Biochemist: An exposed phenylalanine sits in a loop of ClpS, the ATP-dependent Clp protease adapter protein from Hyphomicrobiales, and a nanobody is modelled against it.

The target sequence is MVGETMADKTIVKPDTTTKTKTAPKTKRPPLYKVILLNDDYTPREFVVLVLKAVFRMGEETANRVMMTAHRRGACVIAVYTRDVAETKAKEATELGKSKGYPLFFTTEPEE

The starting nanobody is QVQLQESGGGLVQAGGSLRLSCAASGNIISRYTNGWYRQAPGKEREFVAAINYLGITQYADSVKGRFTISRDNAKNTVYLQMNSLKPEDTAVYYCASLARGYWGQGTQVTVSS

In silico complex, binder last:
């Protein structure tokens, strides 16, 4: 058998590899980014506080995220399943709203 | 690579209106968070408005009630309707796809007294 190589019989493979020849049959839930937007009005220390409280960031990481959003306009801060991402983004945004700030955490699909 | 192209800028008297458009070369307006930033001479770029895939919007306090962000997913375009314009709204306005890092080249808006 000098040809090749059609995938139709050859290397008959163990069941453990069968699924790699076709599209995956299982689906993972789609993941969603949570994104902090820069707004120029919310105090920096409040942004850091929200990042620590809602997203459990350490102080240094929270400061880097806040400064990245300032410099680039936005920073992706976390990835979750859809319901978790939307819930946390809403919770964080509402904390800003409760203080009269335009703080905005948004979501979008990762893919 | 996605390109963003702004249009609709120009010179307008205070109290007037302009509508900016941002056309995307890829299918990103319906999927992602897109928005507008502006930069006046000698100042840092500042946030103006954003709209996400759910249609949820946010505005800078300085433009709330005067500006409206919207989109047309079929045209892959984001809009900024600017009413009651003030001289302090004078700036270059940039369209952006925020987490994707895509930015347009900007369109000048000049509001004269």
């Amino acid at each position: 058998m000098v040809g090749e190589t059609m995938a139709d019989k050859t290397i008959v493979k163990p069941d453990t590899t069968t699924k790699t020849k076709t599209a995956p049959k299982t689906k993972r839930p789609p993941l969603y980014k949570v994104i902090l937007l820069n707004d120029d009005y919310t105090p920096r220390e409040f942004v850091v506080l929200v990042l620590k409280a809602v997203f459990r960031m350490g102080e240094e990481t929270a400061n880097r995220v806040m400064m990245t959003a300032h410099r680039r306009g936005a920073c992706v801060i976390a990835v979750y399943t859809r319901d978790v991402a939307e819930t946390k983004a809403k919770e964080a945004t509402e904390l800003g709203k409760s203080k009269g700030y335009p703080l905005f955490f948004t979501t979008e699909p990762e893919e | 690579q996605v390109q963003l192209q702004e249009s609709g800028g120009g010179l307008v008297q205070a109290g007037g209106s302009l509508r900016l458009s941002c056309a995307a070369s890829g299918n990103i307006i319906s999927r992602y968070t897109n928005g507008w930033y502006r930069q006046a001479p000698g100042k840092e770029r500042e946030f103006v408005a954003a709209i996400n895939y759910l249609g949820i919007t946010q505005y800078a306090d300085s433009v709330k009630g005067r500006f409206t962000i919207s989109r047309d997913n079929a045209k892959n375009t984001v809009y900024l309707q600017m009413n009651s314009l003030k001289p302090e709204d004078t700036a270059v306005y940039y369209c952006a796809s925020l987490a994707r890092g895509y930015w347009g080249q900007g369109t000048q808006v000049t509001v004269s007294s």

Structural biologist: That is the target's Phe104, beside a strand running from Thr106 to Pro109. Numbering is sequential along each chain, not by an antibody scheme. All structures and binding effects here are predicted, not measured. Each mutant is compared with the reference, the best design so far.

Biochemist: What does Y53G+R100Y do to the starting design?

Structural biologist: It gives a much poorer predicted binder, with no reliable pose. In CDR2, Tyr53 lies against the target's Tyr32 and Thr107 to Pro109, and hydrogen-bonds to Glu86. Glycine can do none of that. Replacing CDR3's Arg100 removes a like charge near the target's Lys33, but any benefit is hidden.

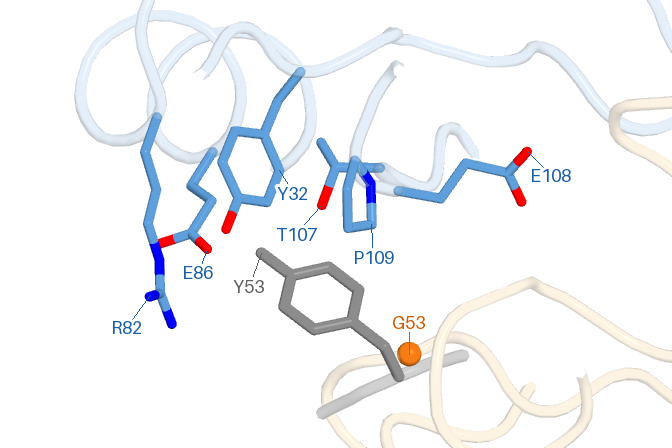
Y53G laid onto the reference pose near target Tyr32, Glu86 and Pro109, with the old side chain gray, the new orange and target residues blue. Dashes in these pictures mark polar contacts in a single prediction; the text goes by what most predictions agree on, which may be fewer bonds.

Biochemist: And R31L+T33V, in CDR1?

Structural biologist: That mutant is a poorer predicted binder. Arg31 hydrogen-bonds to the target's Glu111 backbone, whereas leucine only grazes the surface. Val33 keeps threonine's packing on target Thr106 and its backbone bond to Glu108, but has no hydroxyl for bonding to Thr106 and Thr107. Some packing on the target's Asp39 and Phe104 also goes.

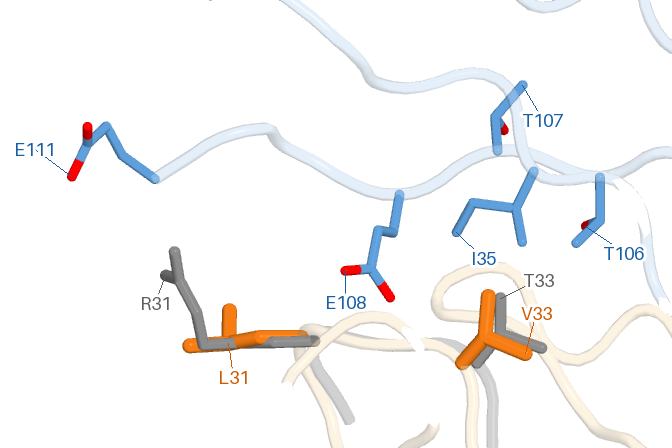
R31L+T33V beside target Thr106, Thr107, Glu108 and Glu111.

Biochemist: How about T33S+R100M?

Structural biologist: A much poorer predicted binder, which cannot be placed with confidence. Serine keeps the hydroxyl but lacks a methyl that may help Thr33 sit against the target's Thr106. Arg100 is replaced too, so the cause is uncertain.

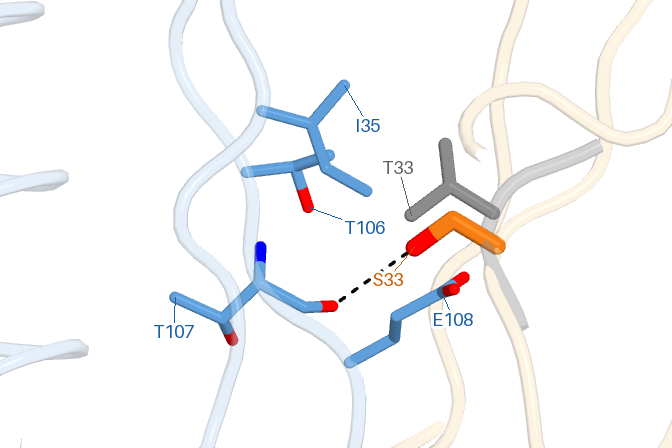
T33S near target Ile35, Thr106 and Glu108.

Biochemist: What comes of Y32F+N52H?

Structural biologist: The result is a far poorer predicted binder, without a dependable pose. The nanobody's Tyr32 rests on target Glu108 and Glu111, and phenylalanine keeps its ring but not its hydroxyl. In CDR2, Asn52 hydrogen-bonds to target Thr106, a geometry the larger histidine may not match.

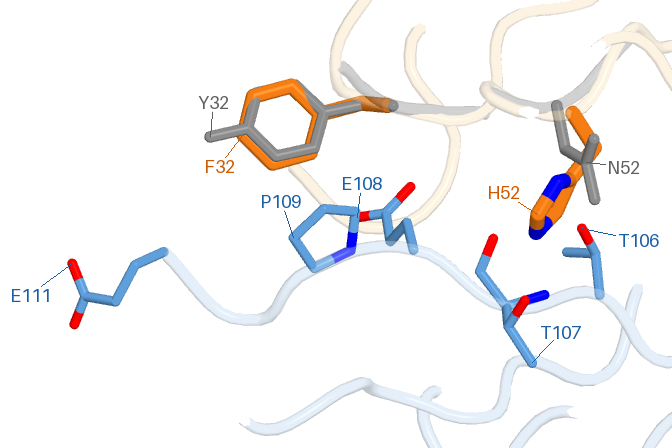
Y32F+N52H laid onto the reference pose by target Thr106, Glu108 and Glu111.

Biochemist: And A50S+N52K?

Structural biologist: This is a much poorer predicted binder, with uncertain docking. Serine puts a polar group where CDR2's Ala50 touches the target's Phe104 ring, and lysine is probably too long to reproduce Asn52's bond to Thr106.

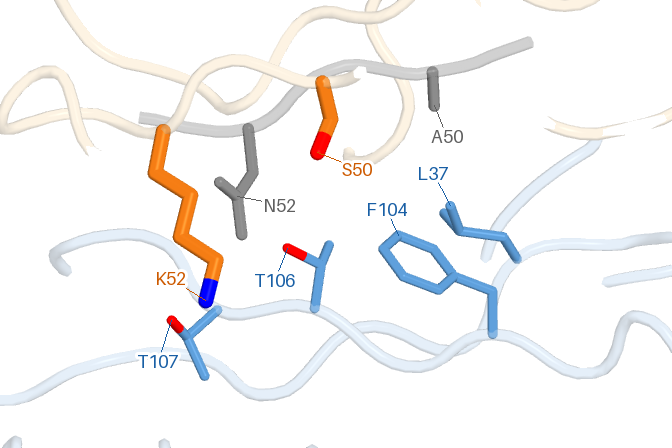
A50S+N52K near target Leu37, Phe104 and Thr106.

Biochemist: In CDR3, what about L98N+A99L?

Structural biologist: They make a far poorer predicted binder, and no convincing complex emerges. Leu98 covers the target's Ala74, while Ala99 meets Ile35. Asparagine makes the first contact polar and leucine may crowd the second.

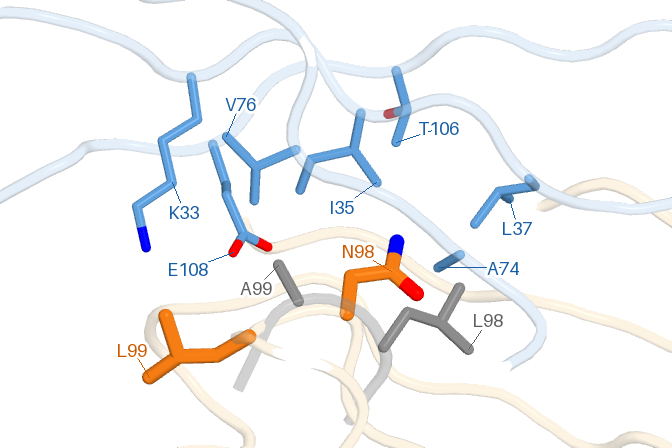
L98N+A99L near target Ile35, Leu37 and Ala74.

Biochemist: How does T33L+N52Y fare?

Structural biologist: It is a much poorer predicted binder, lacking a trustworthy pose. Both original residues are small and hydrogen-bond to the target's Thr106. Bulkier replacements plausibly hold the loops away from that strand.

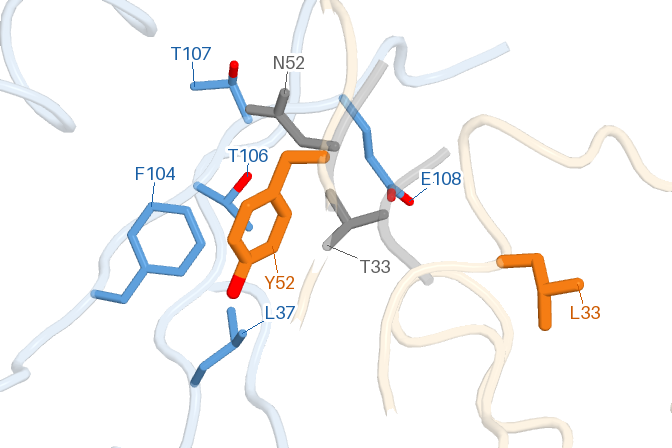
T33L+N52Y laid onto the reference pose near target Thr106, Thr107 and Glu108.

Biochemist: What about Y32F+I56L?

Structural biologist: Conservative as it looks, that is a far poorer predicted binder with no settled pose. The nanobody's Tyr32 loses its hydroxyl beside target Glu108 and Glu111, and CDR2's Ile56 changes its branching against Phe104. These contacts don't readily explain so large a drop.

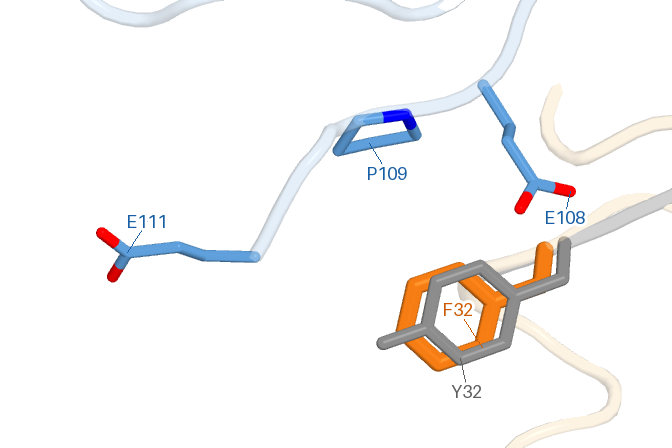
Y32F beside target Glu108, Pro109 and Glu111.

Biochemist: And L98R on its own?

Structural biologist: That change alone yields a much poorer predicted binder that docks unreliably. A long, charged side chain replaces Leu98's nonpolar contact with the target's Ala74. The target's Arg72 is nearby and might repel it.

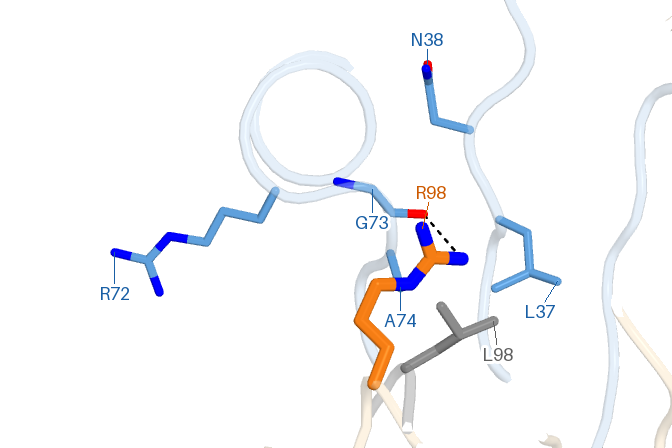
L98R near target Arg72, Gly73 and Ala74.

Biochemist: What happens with T57N+L98V?

Structural biologist: This mutant is a better predicted binder and becomes the reference. Val98 packs against the target's Gly73 as well as Ala74, so a compact nonpolar side chain seems to fit closely. In CDR2, Asn57 merely brushes target Phe104, as threonine does. The contacts point to valine, though the changes are not separated.

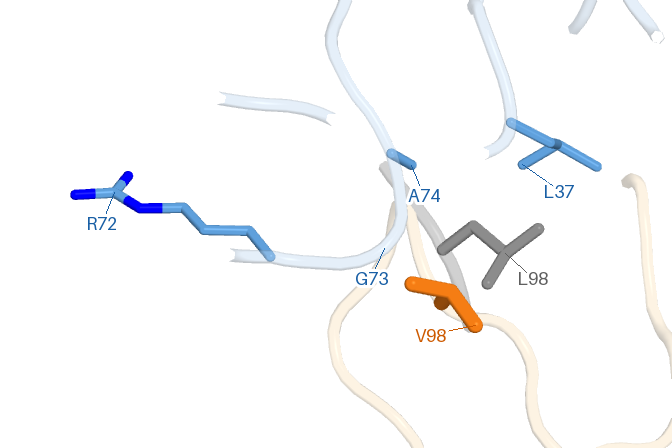
L98V beside target Leu37, Gly73 and Ala74.

Biochemist: From there, A50N+Y53I?

Structural biologist: A much poorer predicted binder, with no credible pose. Isoleucine cannot make Tyr53's hydrogen bonds to the target's Glu86 and Thr107, nor offer a ring to the target's Tyr32. Asn50 also brings an amide up to nonpolar Phe104.

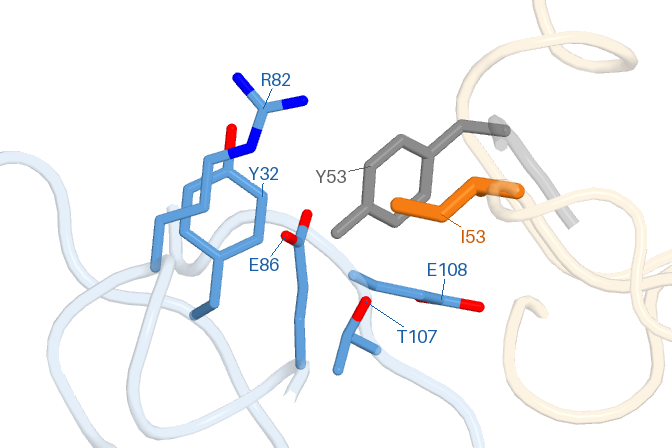
Y53I near target Tyr32, Glu86 and Thr107.

Biochemist: And Q58M, in CDR2?

Structural biologist: It makes a better predicted binder, and is carried forward. Gln58 packs on the target's Pro102 and Phe104 and hydrogen-bonds to the Pro102 and Leu103 backbone. Methionine gives up those bonds and lies across Phe104 and Thr106, suggesting that flexible nonpolar contact is worth more here. Elsewhere, the nanobody's Tyr32 trades target Pro109 for Glu111, Thr33 moves a hydrogen bond from Thr106 to the Thr107 backbone, and Ala50 leaves Phe104.

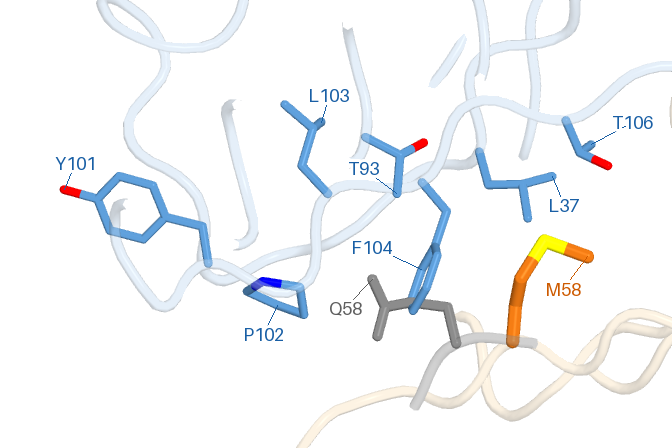
Q58M among target Pro102, Leu103, Phe104 and Thr106.

Biochemist: What does M58W+A99M give?

Structural biologist: A far poorer predicted binder, whose placement is uncertain. Rigid tryptophan may not settle over the target's Phe104 and Thr106 as methionine does, and Met99 adds bulk where alanine already reaches Ile35.

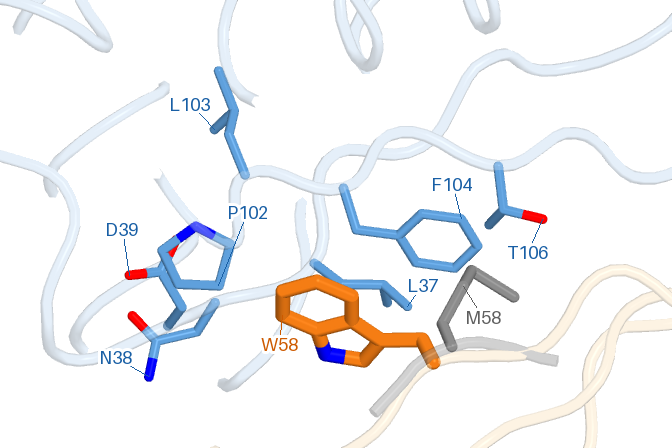
M58W near target Leu37, Phe104 and Thr106.

Biochemist: How about T33D+V98E?

Structural biologist: The pair produces a much poorer predicted binder with no clear pose. Asp33 puts a negative charge near the target's Glu108, where threonine bonds to the strand's backbone. Glu98 puts another on Gly73 and Ala74, which have no charge to complement it.

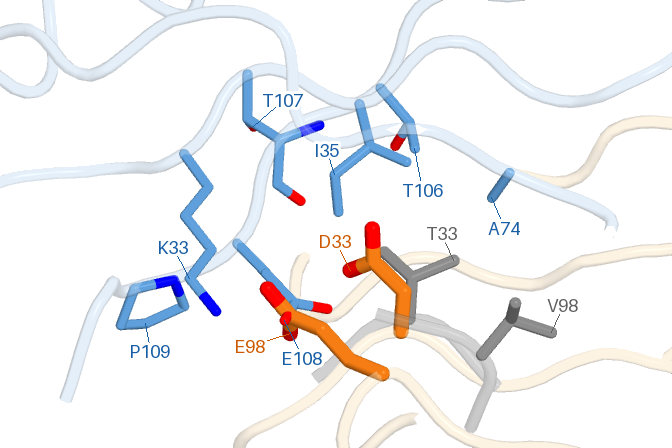
T33D+V98E laid onto the reference pose near target Ala74, Thr106 and Glu108.

Biochemist: And Y53R+V98G?

Structural biologist: That is a far poorer predicted binder, and the docking is unconvincing. Arginine could in principle pair with the target's Glu86, but it lacks Tyr53's ring and would sit near Arg82. Glycine removes the side chain covering target Gly73 and Ala74.

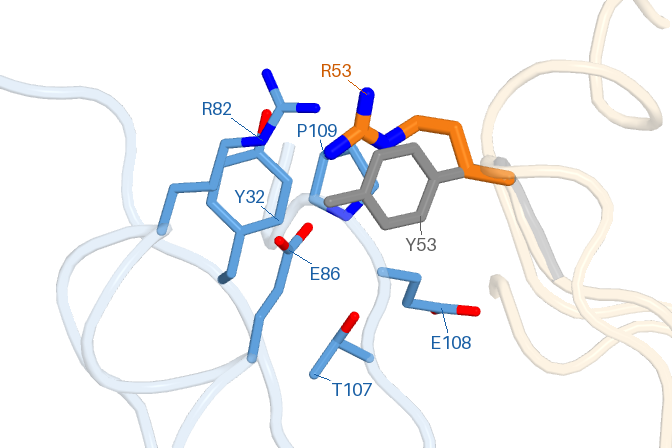
Y53R laid onto the reference pose near target Tyr32, Arg82 and Glu86.

Biochemist: What of Y53D+L54I?

Structural biologist: We get a much poorer predicted binder, without a reliable pose. Aspartate loses Tyr53's broad packing and offers a like charge to the target's Glu86. Neighbouring Leu54 only skims Glu86, so position 53 is the likelier cause.

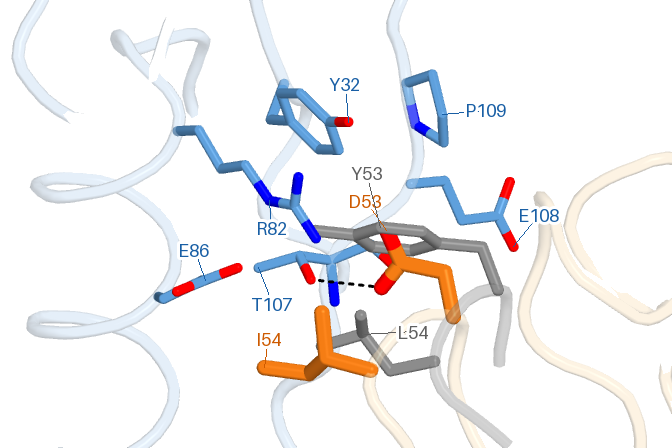
Y53D+L54I near target Tyr32, Glu86 and Glu108.

Biochemist: And V98S alone?

Structural biologist: Serine there makes a far poorer predicted binder that cannot be confidently placed. It is small like valine, but polar, and would cover less of the target's Gly73 and Ala74. Together with L98R, this suggests the spot needs nonpolar packing.

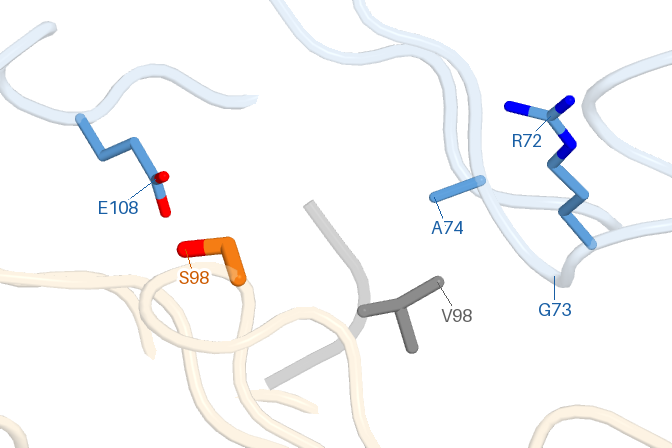
V98S laid onto the reference pose beside target Arg72, Gly73 and Ala74.

Biochemist: What does A50P+Y59H do?

Structural biologist: It gives a better predicted binder, which becomes the reference. Ala50 by now hardly reaches the target's Leu37, whereas proline's nonpolar ring packs on both Leu37 and Phe104. CDR2's position 59 stays peripheral, brushing target Phe104 as tyrosine and Pro102 as histidine. The pose also shifts: CDR1 loses its contacts with target Glu111 and the Thr107 backbone but regains Pro109 and the bond to Thr106, and framework Phe47 meets Asp39. Proline is the plausible contributor, but is not tested alone.

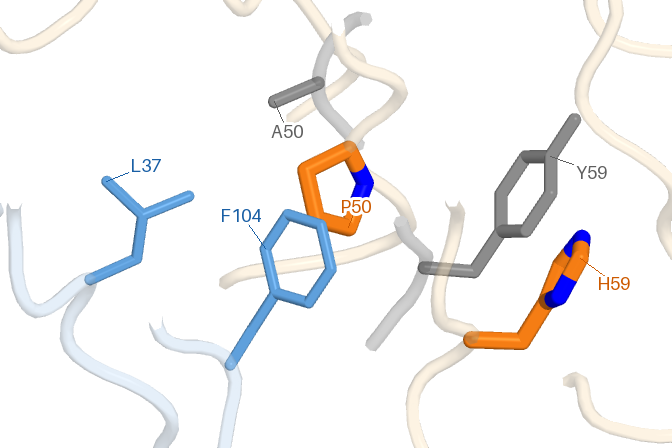
A50P+Y59H beside target Leu37 and Phe104.

Biochemist: Which design is best overall?

Structural biologist: The one carrying A50P+T57N+Q58M+Y59H+L98V, a much better predicted binder than the start, with a confidently modelled interface.

Its sequence is QVQLQESGGGLVQAGGSLRLSCAASGNIISRYTNGWYRQAPGKEREFVAPINYLGINMHADSVKGRFTISRDNAKNTVYLQMNSLKPEDTAVYYCASVARGYWGQGTQVTVSS

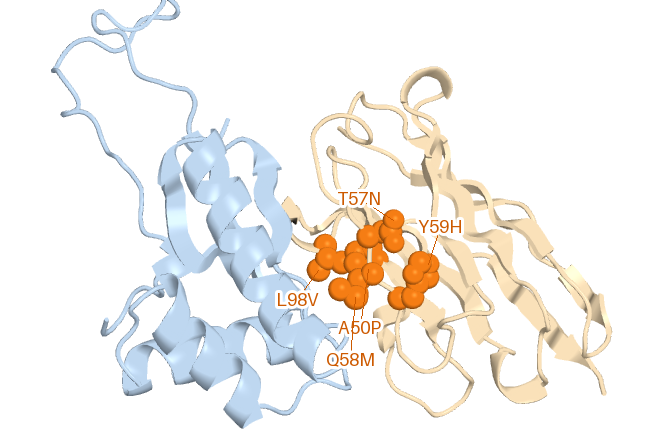
The final complex, with the target pale blue, the nanobody pale orange and side chains that differ from the start as orange spheres.

Biochemist: So what does this target want from a binder?

Structural biologist: The predictions favor nonpolar cover for the target's Phe104, supplied by Pro50, Ile56 and a flexible Met58. They favor compact nonpolar residues in CDR3, with Val98 at target Gly73 and Ala99 at Ile35. Along the target strand, small polar Thr33 and Asn52 hydrogen-bond to Thr106, and the nanobody's Tyr32 rests on Glu108 and Pro109. Tyr53 offers both a ring for the target's Tyr32 and a hydroxyl for Glu86, while framework residues 60 to 62 meet the target's Tyr41.

The clearest thing to avoid is a charged or polar residue at 98. The predictions also argue against losing the tyrosine at 32 or 53, replacing Thr33 or Arg100, adding bulk at 52 or 99, a polar group at 50 and tryptophan at 58, although those warnings all come from paired changes and are less certain.